Nanobody mutations against a DUF6953 family protein

The starting design is a 126-residue nanobody that meets its target, a DUF6953 family protein from Enterobacterales, mainly through CDR3. All structures and binding effects described here come from computer prediction, not laboratory measurement.

Target sequence: MPTIDDVAEWMKSELDKSNRLYQETTVYKIKPLFGEVFVYTNANGNFSIDKKVLNKFKKLTGDYVIWE

Starting nanobody: QVQLQESGGGLVQAGGSLRLSCAASGNSFSLYLFGWYRQAPGKERELVASITTSGRTIYADSVKGRFTISRDNAKNTVYLQMNSLKPEDTAVYYCAAVRSEGSFLIVRAPNIYDYWGQGTQVTVSS

Predicted structure:
């Protein structure tokens, strides 16, 4: 069973490949790779990455990664 | 689509100051993260400073306390105020931009920037 850590580590690996990672594209990759439990529908009706995954990802990448 | 034009470079004595400007033309200036990079002969292009859409700033260690990046969304312009200049600051300085919405970015990596200016020469004499 994939874990929060597995998804966050995968995101860091993907970011390190090109130094940039689009959230919209990443959501659509997470769903088939790891399962729907790691995505949710936000208030605008769009899929978003699970908050625990994002929190772990931010810890793995520290301050050198910018997201706005 | 944005086009970037740097200005303000020149020759200055060590200890002096210069202010670089980067005028951006095109749509949606406020949605862009901007960076100043520099490249000295025989060296790789390196980040000097970046400014995010919200105004958060990032500086190379070598320029902290001496350089200040800023942006004026009303004038579509990014600035680099360079004080206490040293001969090792001699380089061509480039303005760069990337649309940052919905992205995780390693801003020190030059390959993330989609738009670059032509560069302006800064020469600091001893």
């Amino acid at each position: 069973m994939p874990t929060i850590d597995d998804v966050a580590e995968w995101m860091k690996s993907e970011l390190d490949k090109s130094n940039r990672l689009y959230q919209e594209t990443t959501v659509y990759k997470i769903k088939p790779l790891f399962g729907e439990v790691f995505v949710y529908t936000n208030a605008n009706g769009n899929f978003s990455i699970d908050k625990k995954v994002l929190n772990k990802f931010k810890k793995l990448t520290g301050d050198y990664v910018i997201w706005e | 689509q944005v086009q970037l034009q740097e200005s303000g470079g020149g020759l200055v004595q060590a200890g002096g100051s210069l202010r670089l400007s980067c005028a951006a033309s095109g749509n949606s200036f406020s949605l862009y993260l901007f960076g100043w990079y520099r490249q000295a002969p025989g060296k790789e292009r390196e980040l000097v400073a970046s400014i995010t859409t919200s105004g958060r700033t990032i500086y190379a260690d070598s320029v902290k306390g001496r350089f200040t990046i800023s942006r004026d969304n009303a004038k579509n312009t990014v600035y680099l105020q360079m004080n206490s200049l040293k001969p090792e600051d001699t380089a061509v300085y480039y303005c760069a931009a990337v649309r940052s919405e919905g992205s995780f970015l390693i801003v020190r990596a030059p390959n993330i920037y989609d738009y670059w200016g032509q560069g302006t020469q800064v020469t600091v004499s001893s």

Residues are numbered sequentially along each chain, without an antibody numbering scheme. The binder's CDR3 makes backbone hydrogen bonds with target Asn19, Leu21, Gln23 and Ile66. Binder Phe104 nestles among target Met11, Leu21, Gln23, Leu54, Phe57 and Trp67, and binder Asp114 forms a salt bridge with target Arg20. In CDR2, Thr52, Thr53 and Ser54 hydrogen-bond to target Glu68. Each candidate mutates the working design, the best binder so far, and is compared with it.

1. Q: Do Gly102 to Leu and Ile112 to Arg, both in CDR3, enhance binding? A: No, predicted binding falls sharply. Gly102 had a backbone hydrogen bond with target Gln23, while Ile112 rested on target Asn19 and bonded through its backbone to target Arg20. The candidate cannot be placed reliably. Leucine may crowd a tight spot, or arginine may repel Arg20, but the effects cannot be separated.

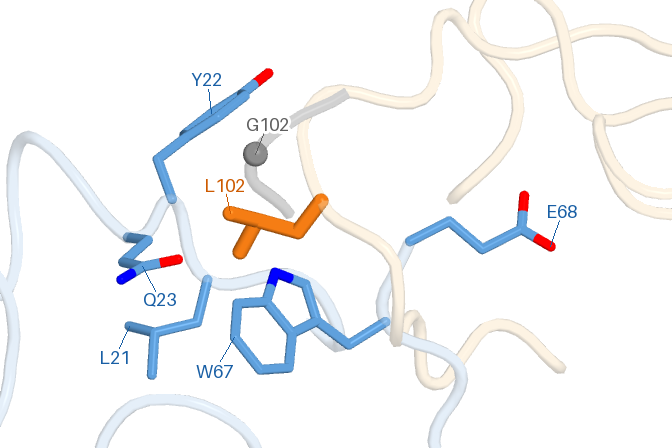
Gly102 to Leu, laid onto the working design's pose near target Gln23, Trp67 and Glu68, with the old side chain gray, the new one orange and target residues blue. Dashes in these pictures mark polar contacts in a single prediction; a bond that most other predictions lack is treated as absent in the text.

2. Q: Do Ala109 to Val and Asp114 to Ser, in CDR3, hurt binding? A: Yes, the prediction is much worse. Valine touches target Asn19 as alanine did, but serine gives up the salt bridge to target Arg20 and finds no lasting partner. Binder Arg99 and Ser103 pick up hydrogen bonds to Arg20, while Asn111 and Ile112 each lose one to the target. Either mutation could be responsible.

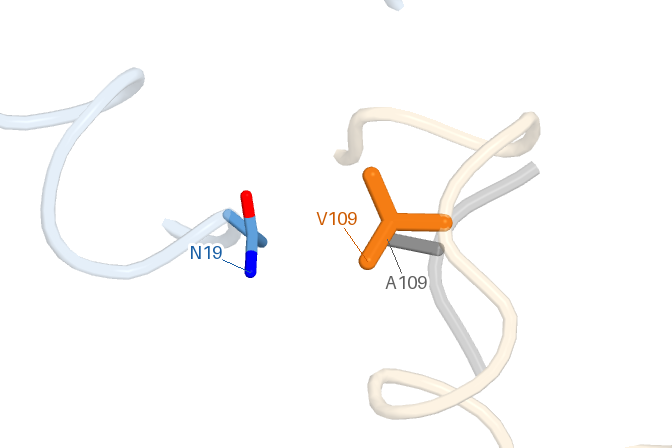
Ala109 to Val beside target Asn19.

3. Q: Claim: Glu101 to Asn, in CDR3, makes a better binder. Agree or disagree? A: Disagree; it is predicted to bind worse. Glutamate only grazed target Glu68. Asparagine lies against target Tyr22, and binder Ser100 gains a hydrogen bond to the Glu68 backbone. These apparent gains leave the decline unexplained.

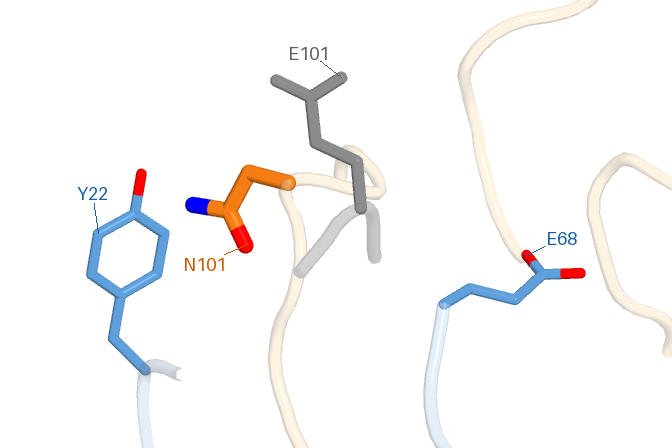
Glu101 to Asn with target Tyr22 and Glu68.

4. Q: True or false: Val98 to Trp with Phe104 to Ile, both in CDR3, would favor binding. A: False; the model strongly disfavors the pair. Val98 only brushed target Arg20, whereas Phe104 occupied the hydrophobic pocket between the target's helices and strands. No dependable pose emerges. Isoleucine may underfill the pocket, and tryptophan may be too bulky at 98.

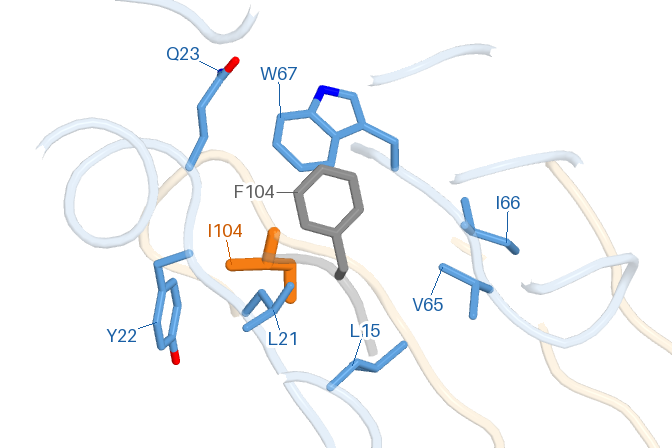
Phe104 to Ile among target Leu21, Gln23, Val65 and Trp67.

5. Q: Do Val98 to Thr and Phe104 to Trp, at the same CDR3 positions, enhance binding? A: Yes, predicted binding improves, and this becomes the working design. Threonine is about valine's size but has a hydroxyl, which hydrogen-bonds to target Arg20. Tryptophan keeps phenylalanine's contacts and also reaches target Ile49 and Val65, suggesting a better-filled pocket. Binder Arg99 and Ser103 also bond to Arg20, while the Asp114 salt bridge disappears, so that bridge seems dispensable here. The gain belongs to the pair.

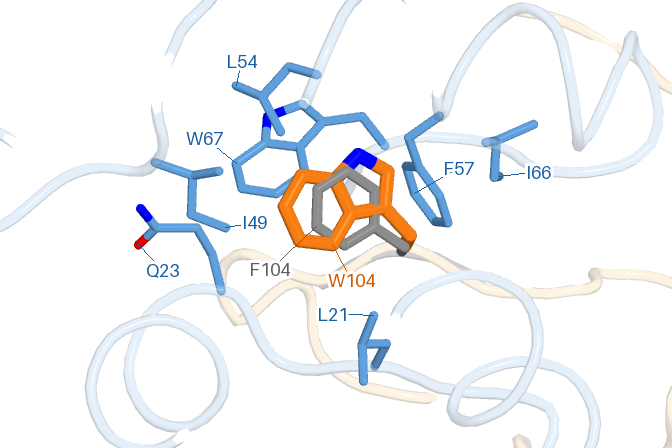
Phe104 to Trp among target Leu21, Ile49, Leu54, Phe57 and Trp67.

6. Q: Does Glu101 to Ser, in CDR3, hurt binding? A: No, predicted binding is essentially unchanged. Serine keeps the contact glutamate now makes with target Tyr22 and adds a hydrogen bond to target Arg20. Binder Ser100 and Ser103 each lose a contact with target Glu68, perhaps cancelling the gain. The working design stays.

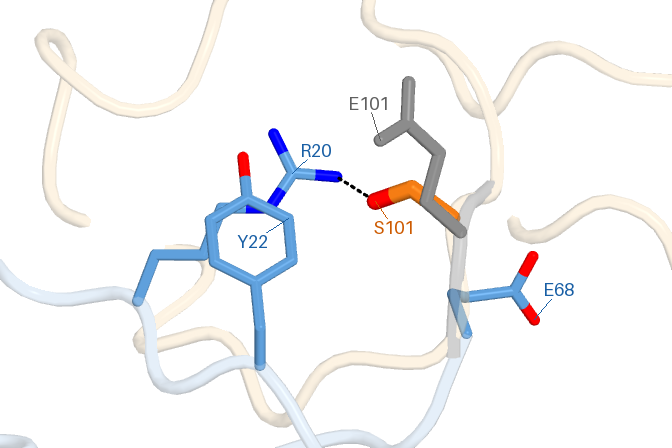
Glu101 to Ser with target Arg20, Tyr22 and Glu68.

7. Q: Claim: Ile58 to Arg in CDR2 with Trp104 to Thr in CDR3 makes a better binder. Agree or disagree? A: Disagree; it is expected to bind far worse. Ile58 made only glancing contact with target Ile66, while Trp104 filled the pocket. The model finds no trustworthy pose. Small, polar threonine probably leaves a hydrophobic cavity, although arginine may contribute too.

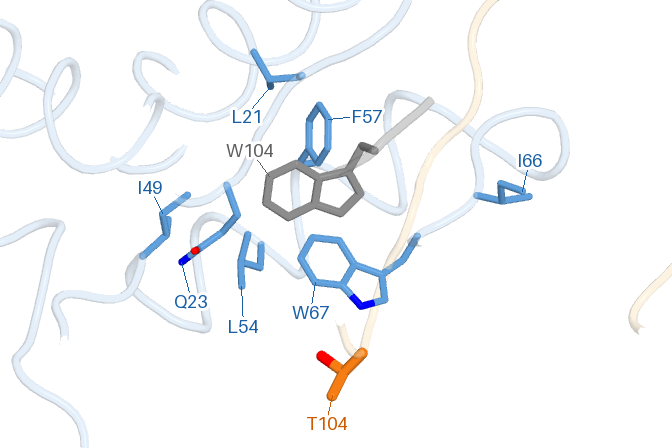
Trp104 to Thr, laid onto the working design's pose among target Leu21, Ile49, Phe57 and Trp67.

8. Q: True or false: Thr53 to His in CDR2 with Thr98 to Trp in CDR3 would favor binding. A: False; computed binding drops steeply. Histidine preserves threonine's hydrogen bonding and packing with target Glu68. Tryptophan leans on target Arg20 and Glu68 but lacks Thr98's hydrogen bond to Arg20. Binder Arg99 and Ser103 lose their bonds to Arg20 too, although the Asp114 salt bridge returns. Bulk at 98 plausibly disrupts this polar network, but it is not tested alone.

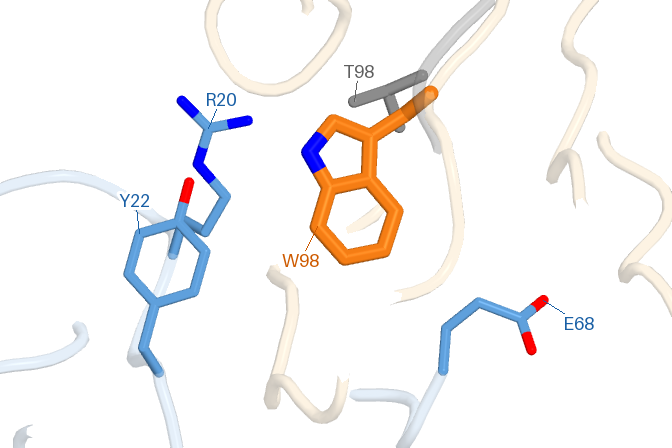
Thr98 to Trp near target Arg20, Tyr22 and Glu68.

9. Q: Does Gly102 to Ser, in CDR3, enhance binding? A: No, predicted binding is about the same. Serine retains glycine's backbone hydrogen bonds with target Gln23 and Glu68 and touches target Trp67, while binder Glu101 gains a backbone bond with Glu68. A small side chain appears to fit without benefit, so glycine stays.

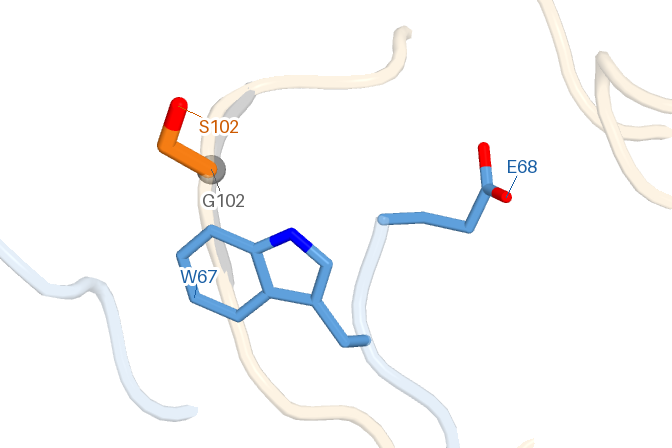
Gly102 to Ser beside target Trp67 and Glu68.

10. Q: Does Leu33 to Met, in CDR1, hurt binding? A: Yes, predicted binding weakens. Leucine sat against target Glu68; methionine meets target Ile66 instead, and binder Ser103 loses a hydrogen bond to the Glu68 backbone. The more flexible chain may support CDR3 less well, though the contacts do not settle this.

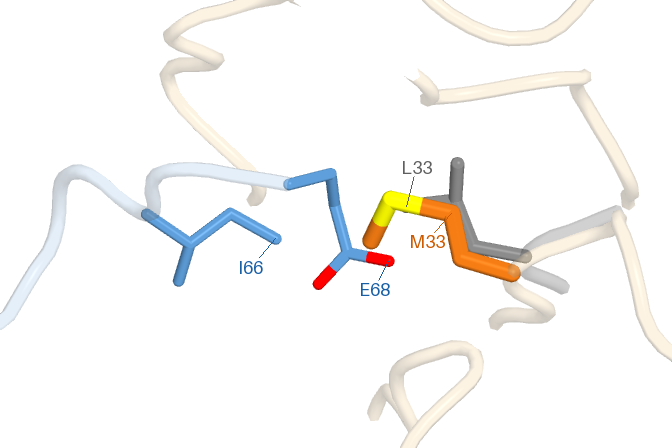
Leu33 to Met with target Ile66 and Glu68.

11. Q: Claim: Trp104 to Phe with Ala109 to Pro, both in CDR3, makes a better binder. Agree or disagree? A: Disagree; the modelled binding is much poorer. Phenylalanine stays in the pocket but no longer reaches target Ile49 or Val65. Proline keeps alanine's contact with target Asn19 but restricts the backbone. Binder Ser103 loses contacts with target Arg20, Tyr22 and Glu68, despite gains elsewhere. A less full pocket, a strained loop or both could explain the drop.

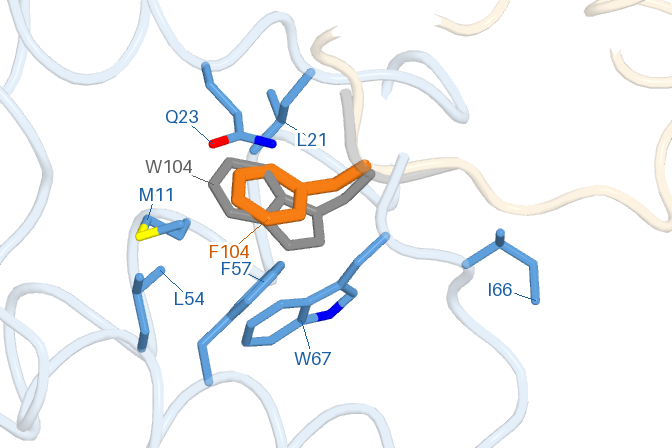
Trp104 to Phe among target Met11, Leu21, Leu54, Phe57 and Trp67.

12. Q: True or false: Ile106 to Asn, in CDR3, would favor binding. A: True, according to the prediction, and the mutation joins the working design. Isoleucine lay against target Leu15 and Asn19. Asparagine lets go of Leu15 but keeps the packing and backbone bond with Asn19, and adds a side-chain hydrogen bond to it. Binder Val107 and framework Leu47 now touch target Tyr64, and binder Leu33 touches target Ile66. An amide seems to suit this polar target loop better than a hydrocarbon does.

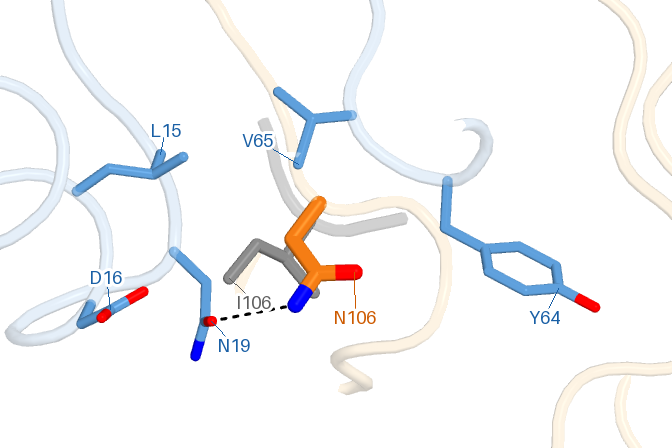
Ile106 to Asn near target Leu15, Asn19 and Tyr64.

13. Q: Do Thr53 to Gln in CDR2 and Ala109 to Asn in CDR3 enhance binding? A: No, they reduce predicted binding. Glutamine keeps the backbone bond to target Glu68 but loses threonine's side-chain bond and packing. Asparagine touches target Asn19 as alanine did. Binder Thr52 and Ser54 gain bonds to Glu68, while Gly102 and Ser103 lose their backbone pairing with it. That may be a poor trade, though neither mutation is isolated.

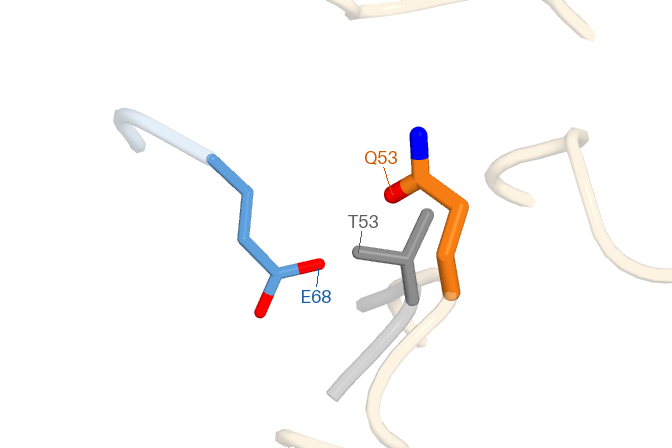
Thr53 to Gln beside target Glu68.

14. Q: Do Ser103 to Arg and Leu105 to Phe, in CDR3, hurt binding? A: Yes, binding is expected to weaken. Serine rested on target Arg20 and Tyr22; arginine hydrogen-bonds to Tyr22 but brings a positive charge close to Arg20. Phenylalanine keeps leucine's contacts with target Arg20 and Glu68 and adds packing on target Ile66. Binder Thr98 loses its bond to Arg20. Repulsion is a plausible cause, as is crowding by the ring.

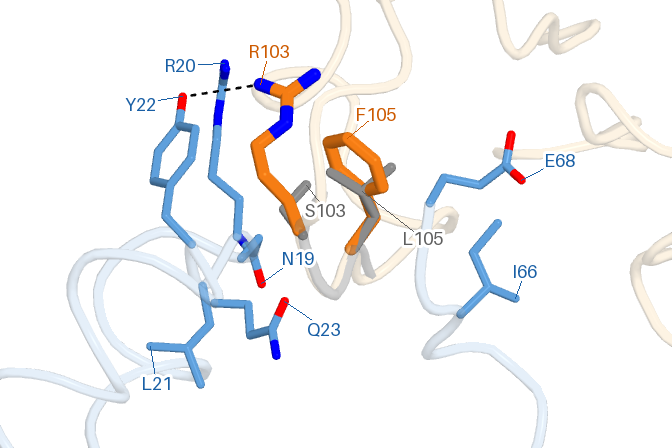
Ser103 to Arg and Leu105 to Phe near target Arg20, Tyr22, Ile66 and Glu68.

15. Q: Claim: Ile58 to Thr in CDR2 with Ser100 to Thr in CDR3 makes a better binder. Agree or disagree? A: Disagree; it is predicted to be about equal. Position 58 keeps touching target Tyr64 but loses target Ile66. Position 100 stays against target Glu68 and adds a backbone bond to target Arg20. Gains and losses may balance, and neither mutation is kept.

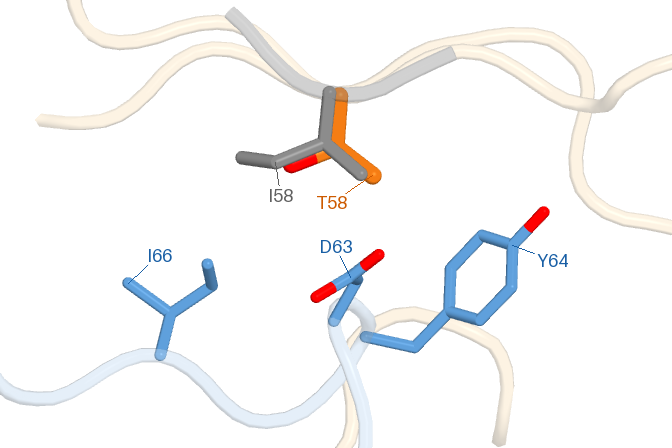
Ile58 to Thr near target Asp63, Tyr64 and Ile66.

16. Q: True or false: Glu101 to Ser with Arg108 to Lys, both in CDR3, would favor binding. A: True; predicted binding improves, and both enter the working design. Serine exchanges glutamate's contact with target Tyr22 for a hydrogen bond to target Arg20 and a backbone bond with target Glu68. Lysine lies against target Tyr64 as arginine did. Serine alone made no clear difference in candidate 6, before Asn106 was present, so the gain may depend on lysine, the changed background or their combination.

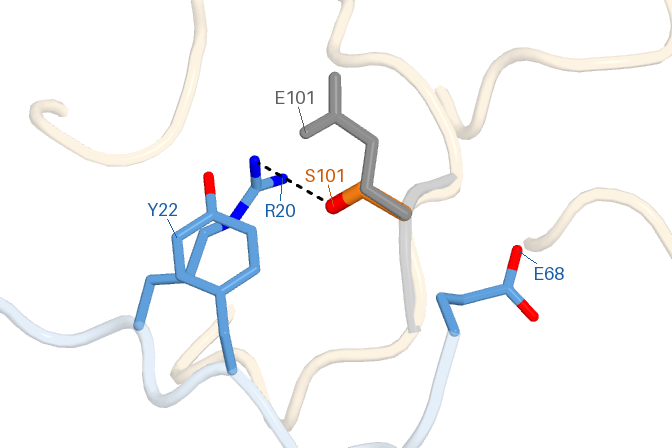
Glu101 to Ser among target Arg20, Tyr22 and Glu68.

17. Q: Does Leu105 to Ile, in CDR3, enhance binding? A: No, computed binding is about level. Isoleucine keeps the contact with target Arg20 and the backbone bond with target Ile66, while shifting its packing from target Glu68 to Ile66. Either aliphatic side chain seems adequate, and leucine stays.

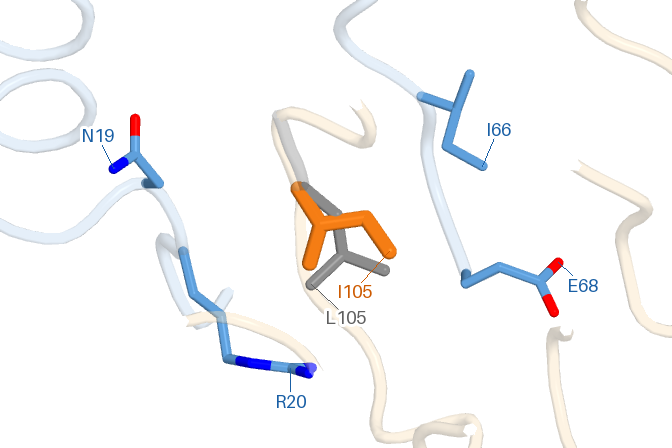
Leu105 to Ile near target Arg20, Ile66 and Glu68.

Candidate 16 is the best design overall, carrying Val98 to Thr, Glu101 to Ser, Phe104 to Trp, Ile106 to Asn and Arg108 to Lys. It is predicted to bind far better than the starting design, with a confidently modelled interface.

Final nanobody: QVQLQESGGGLVQAGGSLRLSCAASGNSFSLYLFGWYRQAPGKERELVASITTSGRTIYADSVKGRFTISRDNAKNTVYLQMNSLKPEDTAVYYCAATRSSGSWLNVKAPNIYDYWGQGTQVTVSS

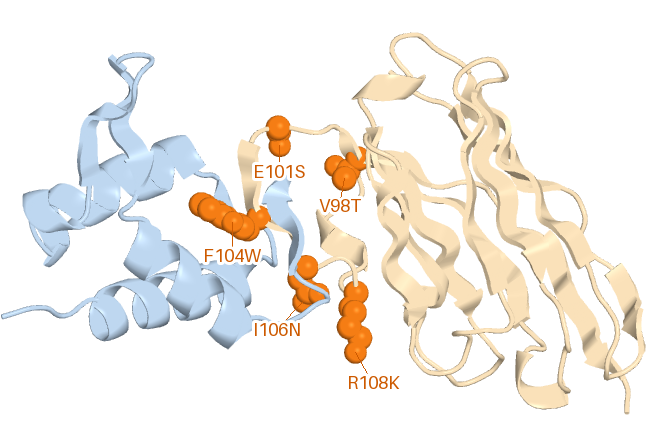
The final complex, target pale blue and binder pale orange, with side chains that differ from the start as orange spheres.

For this target, the predictions favor a CDR3 whose backbone pairs with the target's strands and which places a large aromatic, preferably tryptophan, at binder 104, in the pocket lined by target Met11, Leu21, Ile49, Leu54, Phe57 and Trp67. Small hydroxyl side chains at binder 98, 101 and 103 suit target Arg20, and Thr53 suits target Glu68. Asparagine at binder 106 complements target Asn19, the clearest gain from a single mutation. The predictions also support glycine or serine at binder 102, leucine or isoleucine at 105, and keeping Leu33 and Ala109.

They disfavor Met33 and Asn101, each tested alone. On the less direct evidence of paired mutations, they also warn against smaller residues at binder 104, bulk at 98 or 102, and added positive charge near target Arg20.